Q: The target is a stress responsive protein from Bacteroidota, possibly a single domain of it: MVKHVVMWRFKDEANGNTKSENIKKTIEILQSLKGKIETLSSLETGENFNPSEAAFDLVLITTHPDKEGLDAYQTHPDHKEAGAFIGSVVSERVVTDFEF

The starting binder is a nanobody: EVQLVESGGGLVQPGGSLRLSCTASGMISSNNLLGWYRQAPGNQRELAATIMSSGIAIYADSVKGRFTISRDKNTVYLQMNSLKPEDTAVYYCHLEIFEYGKVAENYWGQGTQVTVSS

Structure prediction before any mutation:
Amino acid sequence: MVKHVVMWRFKDEANGNTKSENIKKTIEILQSLKGKIETLSSLETGENFNPSEAAFDLVLITTHPDKEGLDAYQTHPDHKEAGAFIGSVVSERVVTDFEF
Amino acid sequence: EVQLVESGGGLVQPGGSLRLSCTASGMISSNNLLGWYRQAPGNQRELAATIMSSGIAIYADSVKGRFTISRDKNTVYLQMNSLKPEDTAVYYCHLEIFEYGKVAENYWGQGTQVTVSS
Repeated sequence: MVKHVVMWRFKDEANGNTKSENIKKTIEILQSLKGKIETLSSLETGENFNPSEAAFDLVLITTHPDKEGLDAYQTHPDHKEAGAFIGSVVSERVVTDFEF
Repeated sequence: EVQLVESGGGLVQPGGSLRLSCTASGMISSNNLLGWYRQAPGNQRELAATIMSSGIAIYADSVKGRFTISRDKNTVYLQMNSLKPEDTAVYYCHLEIFEYGKVAENYWGQGTQVTVSS
């Protein structure tokens, strides 16, 4: 099994929307991927509640059968569309991929 | 130039239904959200529903289960069922064109009045 963990910091304003609005849009878009991508075994999102200098705004946690399944998820057309929106509203992205 | 042509709206009793439509024309990339924001008197404009080219729909909590957004290419339809007085607002068609790492383009329609009153 492979776990894909992504965290973002959002711009204060983007696309005519506040940070809070863009986080909500991003959560809805990501959650809609459930059941649409065969190699997406699970998907969770979490909005940070505890501000600090090191804090990010939103976490995505996905699981996949293997590394090939993660690649198929990341190259899927619906994932690419989601990534285009998210990439227009975020200021920073970090990621950790690991086997478990 | 991008243009938005809206239709629909009107006066309806509580519990009634209305259907809005909006067609976007011009040079529009495939990565976009097309849908409606609404603004009641004295309030800020807020999202009601919007939908991606892929069919991924996003709803405000206040309309979930009552409103259904659907899309055929660059035309979107908003089916508004079980309408309540708090749904009374001007509904603005909105097109958001997004691309990774770029500022999105935003286009607004002229708005259509929806009034829910007995």

How does it sit?

A: All structures and binding changes here are computed, with nothing measured in the lab. Numbering runs sequentially along each chain, without an antibody scheme.

The binder's CDR2 lies across the target's helices, with M52, I56 and I58 around target I29 and S54 hydrogen-bonded to target E81. Binder L33 in CDR1 and F98 in CDR3 meet target F85, while other CDR3 residues reach target G87 and the loop at N15. Binder E96 and K64 form salt bridges with target K25 and E28, respectively.

Q: What do F98W and G101P do together in CDR3?

A: Predicted affinity falls sharply. F98 rests against target A84 and F85, and G101 shares a backbone hydrogen bond with target G87, but the edited binder has no reliable pose. Tryptophan may be too bulky, and proline restricts the backbone and lacks an amide hydrogen. Either could be responsible, so the start remains the working design.

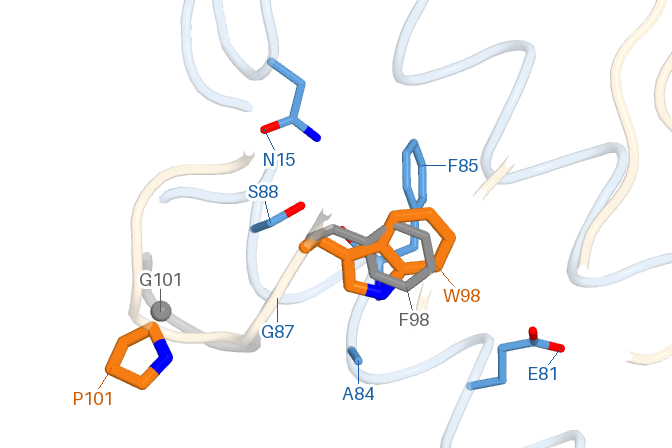
F98W and G101P near target A84, F85 and G87, with old side chains gray, new ones orange and target residues blue. Here and below, any dashes link polar atoms that lie close in one sampled model; the text follows the consensus of the predictions, so the two can differ.

Q: What about V103E, also in CDR3?

A: It is expected to help, and this becomes the working design. Valine makes no lasting target contact, while glutamate just grazes target N15. So faint a contact explains little, though a polar side chain may suit the edge of this polar loop.

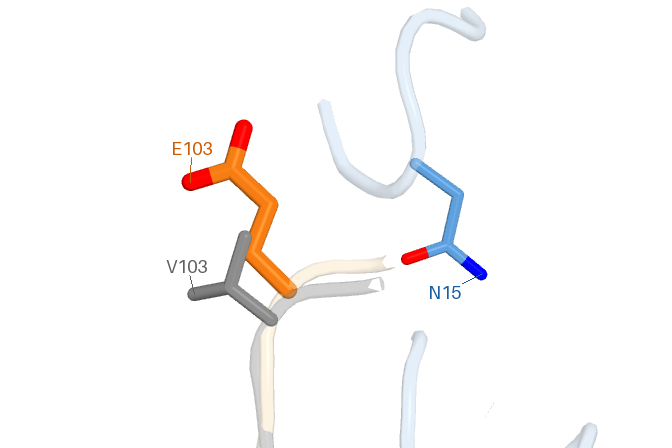
V103E beside target N15.

Q: And F98I?

A: This design is predicted to bind far more weakly and is set aside. With no dependable pose, there are no new contacts to compare. Isoleucine is hydrophobic too, but its shorter, branched shape probably cannot replace a flat ring against target A84 and F85.

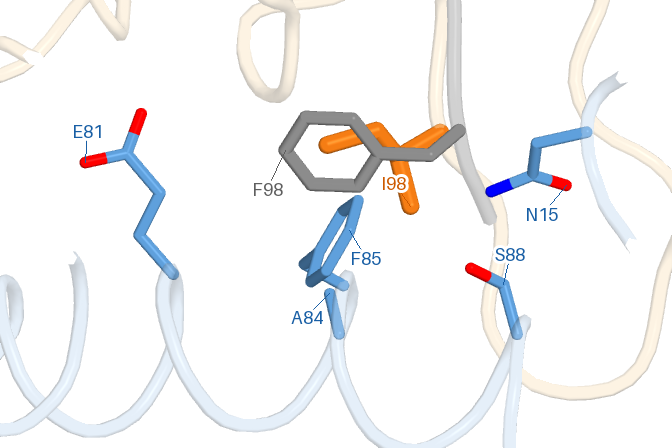
F98I near target A84 and F85.

Q: How does L33M fare in the binder's CDR1?

A: Predicted affinity holds about level, so leucine stays. Methionine keeps the contact with target F85 and also reaches target K25. Binder S53 gains a hydrogen bond to target E81, but binder M52 loses touch with F85, so gains and losses may cancel.

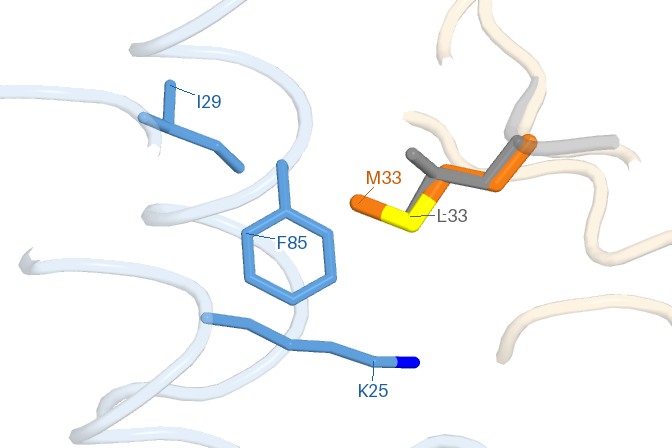
L33M with target K25, I29 and F85.

Q: What happens with S54R in CDR2?

A: Little change in binding is predicted, and the edit is not kept. Serine bonds to target E81 through both backbone and side chain. Arginine retains the backbone bond, lies against target P77 and E81, and forms a salt bridge with target D78, while binder S53 adds a backbone bond to E81. These gains may only repay the lost serine bond and the cost of immobilizing a long side chain.

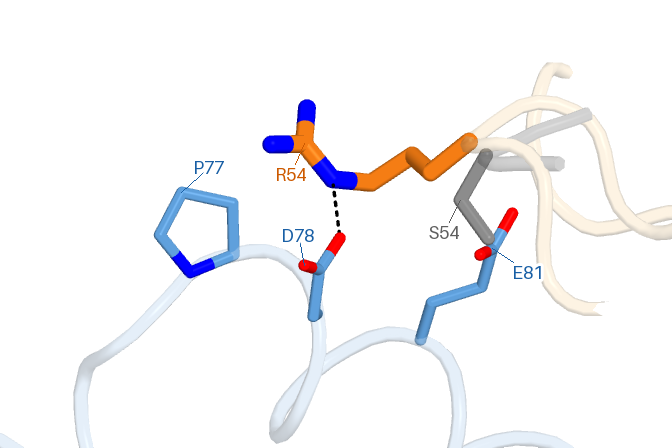
S54R with target P77, D78 and E81.

Q: What does N106E do in CDR3?

A: It is expected to hurt, so asparagine stays. Asparagine only brushes target N15 and G16, whereas glutamate sits against N15 and hydrogen-bonds to the G16 backbone. The closer contact does not explain the loss. Possibly another negative charge is unwelcome near binder E96 and E103.

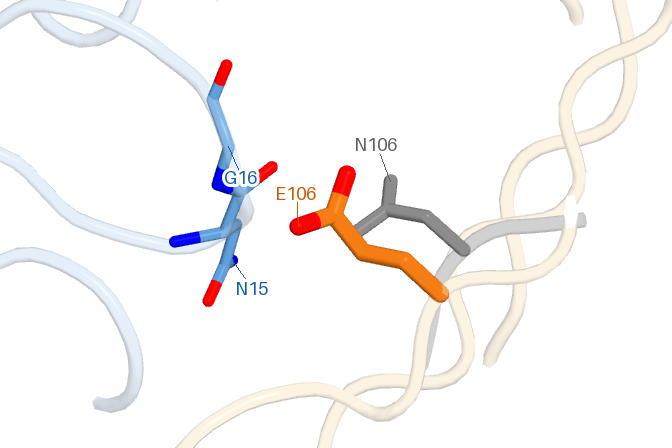
N106E with target N15 and G16.

Q: And I56L in CDR2?

A: Predicted affinity falls, and the edit is dropped. Isoleucine touches target I29 and S32. Leucine keeps S32 but trades I29 for target L33, K36 and D78, and binder S53 gains a hydrogen bond to target E81. The hydrophobic contact with I29 seems worth more than these additions.

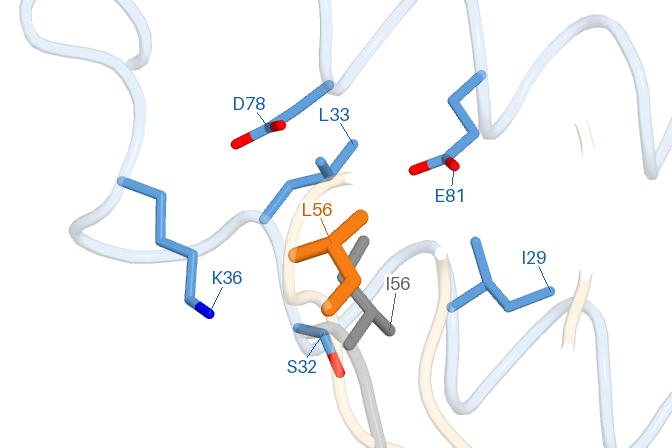
I56L among target I29, S32, L33, K36 and D78.

Q: How about E103I in CDR3?

A: The design is predicted to bind more weakly, so glutamate remains. Isoleucine loses the light touch on target N15 and, like the original valine, finds no stable partner. Both branched hydrophobic residues trail glutamate, suggesting that this position prefers polarity or charge.

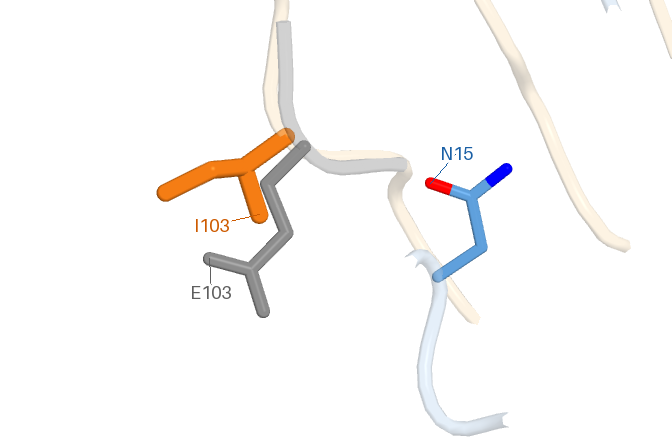
E103I beside target N15.

Q: What does I56V do in CDR2?

A: It is expected to make no real difference, and isoleucine stays. Valine touches the same target residues, I29 and S32. Both side chains branch at the beta carbon, unlike leucine, so that shape may be what maintains the contact with I29.

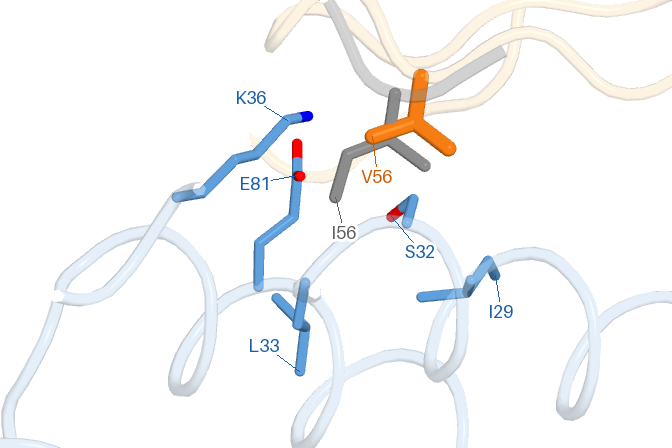
I56V with target I29 and S32.

Q: What about L33M in CDR1 together with S53K in CDR2?

A: Predicted affinity rises, and both edits join V103E in the working design. Methionine takes over leucine's contact with target F85, which binder M52 again loses. Where serine only skims target E81, K53 makes a backbone hydrogen bond to it.

L33M alone is neutral, so S53K appears to make the difference, perhaps with methionine's help. The bond may not be the whole reason, since it also appears with S54R. Lysine's charge could suit the acidic patch around E81, although no salt bridge is modelled.

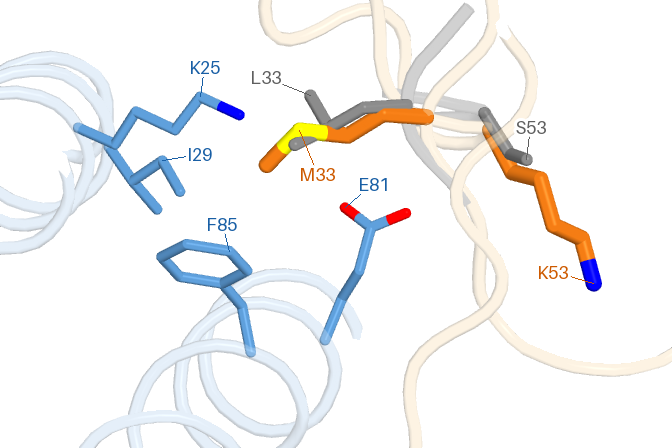
L33M and S53K with target K25, I29, E81 and F85.

Q: And I58T in CDR2 with G101K in CDR3?

A: The pair is expected to hurt badly and is not carried forward. I58 lies against target K25, E28 and I29, and G101 bonds to the backbone of target G87, but the new design has no trustworthy pose. Threonine offers less hydrophobic surface, and lysine may disturb a turn that needs glycine. Their effects cannot be separated.

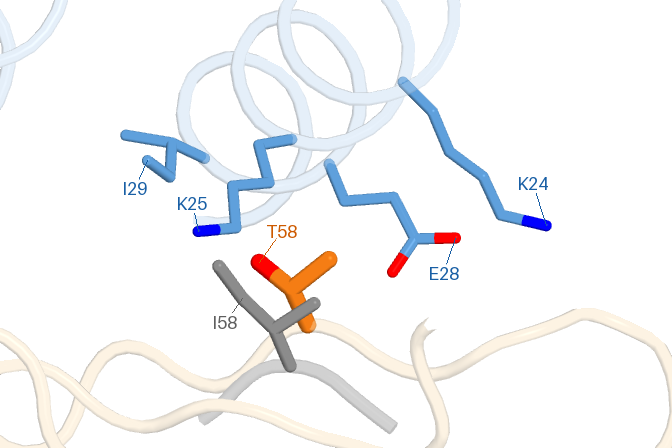
I58T near target K25, E28 and I29.

Q: What comes of S29T in the binder's CDR1?

A: Predicted binding is essentially unchanged, and serine stays. Neither residue makes steady contact with the target, so the extra methyl group probably has nothing to act on.

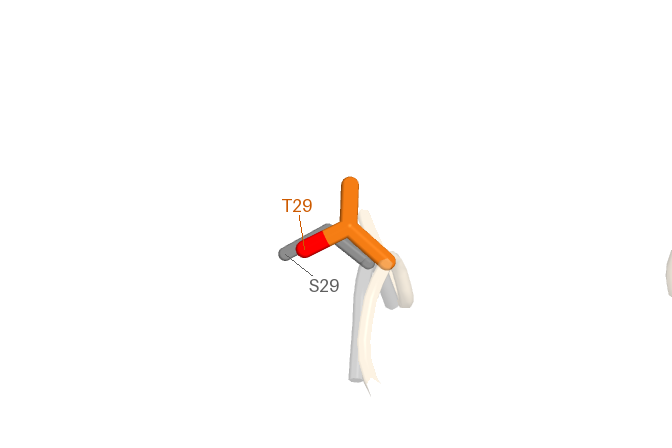
S29T, with no target residue close enough to be drawn.

Q: And M33G, in the same loop?

A: Predicted affinity drops steeply, so methionine is retained. Glycine has no side chain to meet target F85. CDR3 contacts change too: binder E96 now touches F85 and N106 touches target N15, while G101 and A104 lose their backbone bonds to target G87 and N15. Leucine or methionine here likely fills space that keeps CDR3 in position.

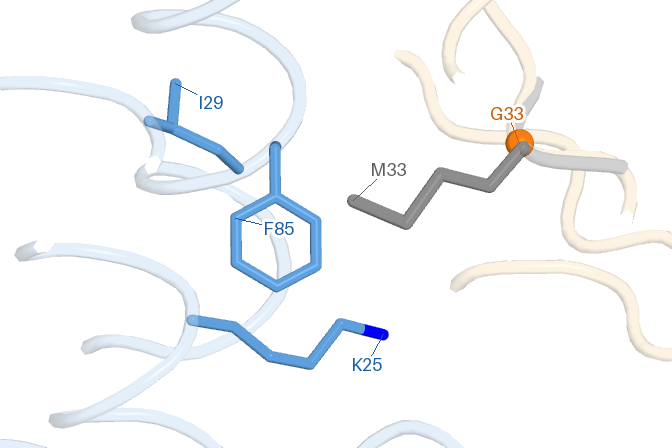
M33G with target K25, I29 and F85.

Q: How does A104G fare in CDR3?

A: This design is predicted to bind more tightly and becomes the working design. Glycine gives up alanine's packing against target N15 but keeps the backbone hydrogen bond to it. Binder E96 gains a hydrogen bond to target N17, and E103 gains one to the N15 backbone. Removing the methyl group may let CDR3 settle better against this loop.

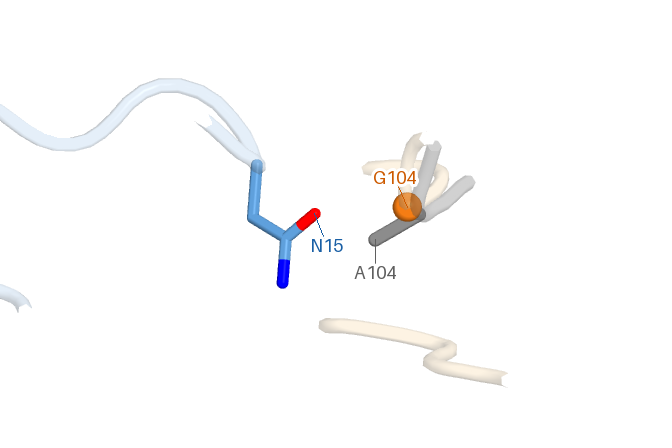
A104G beside target N15.

Q: What about F98H in CDR3?

A: It is expected to hurt a great deal, and phenylalanine stays. Histidine still touches target A84 and F85, and binder N31 gains contact with A84. However, binder M33 loses a contact it has by now with target K25, and E96 loses its bond to target N17. A smaller, polar ring probably suits this hydrophobic patch poorly.

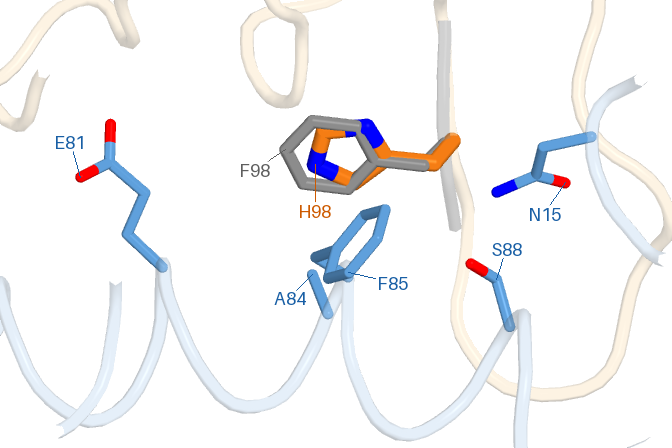
F98H with target A84 and F85.

Q: And M52Y in CDR2?

A: Much weaker binding is predicted, so the edit is left out. Methionine fits against target I29 and E81, while the tyrosine design yields no credible pose. A rigid, bulky ring may not fit where a flexible chain does.

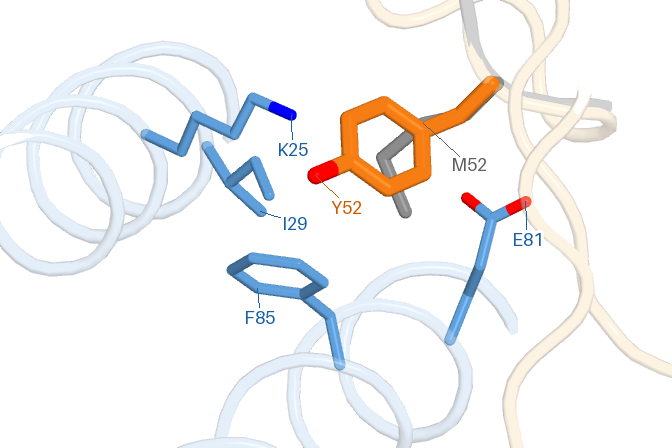
M52Y laid onto the earlier design's pose, near target K25, I29, E81 and F85.

Q: Which design is best overall?

A: The one carrying L33M, S53K, V103E and A104G. It has a confidently modelled interface and is predicted to bind far more tightly than the start.

Its sequence is: EVQLVESGGGLVQPGGSLRLSCTASGMISSNNMLGWYRQAPGNQRELAATIMKSGIAIYADSVKGRFTISRDKNTVYLQMNSLKPEDTAVYYCHLEIFEYGKEGENYWGQGTQVTVSS

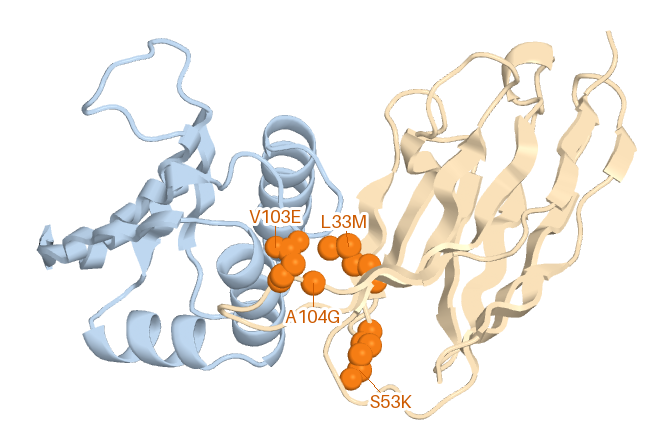
The whole final complex, with the target pale blue, the binder pale orange and side chains that differ from the start as orange spheres.

Q: What does this target want from a binder?

A: The predictions favor closely fitted hydrophobic side chains over target I29, A84 and F85. On the binder, that means phenylalanine at 98, methionine or leucine at 33, methionine at 52, and isoleucine or valine at 56. I58 and G101 also look worth keeping, though neither is edited alone.

Around that core, they favor polar contacts. Binder K53, paired with M33, joins S54 in bonding to target E81. Binder E96, E103, G104 and N106 engage the target's N15 loop, while E96 and K64 supply salt bridges to target K25 and E28.

They disfavor isoleucine or histidine at binder position 98, glycine at 33, tyrosine at 52, leucine at 56, branched hydrophobic residues at 103 and glutamate at 106. Extra contacts alone do not reliably raise predicted affinity, and the shape and polarity of each side chain appear to matter more.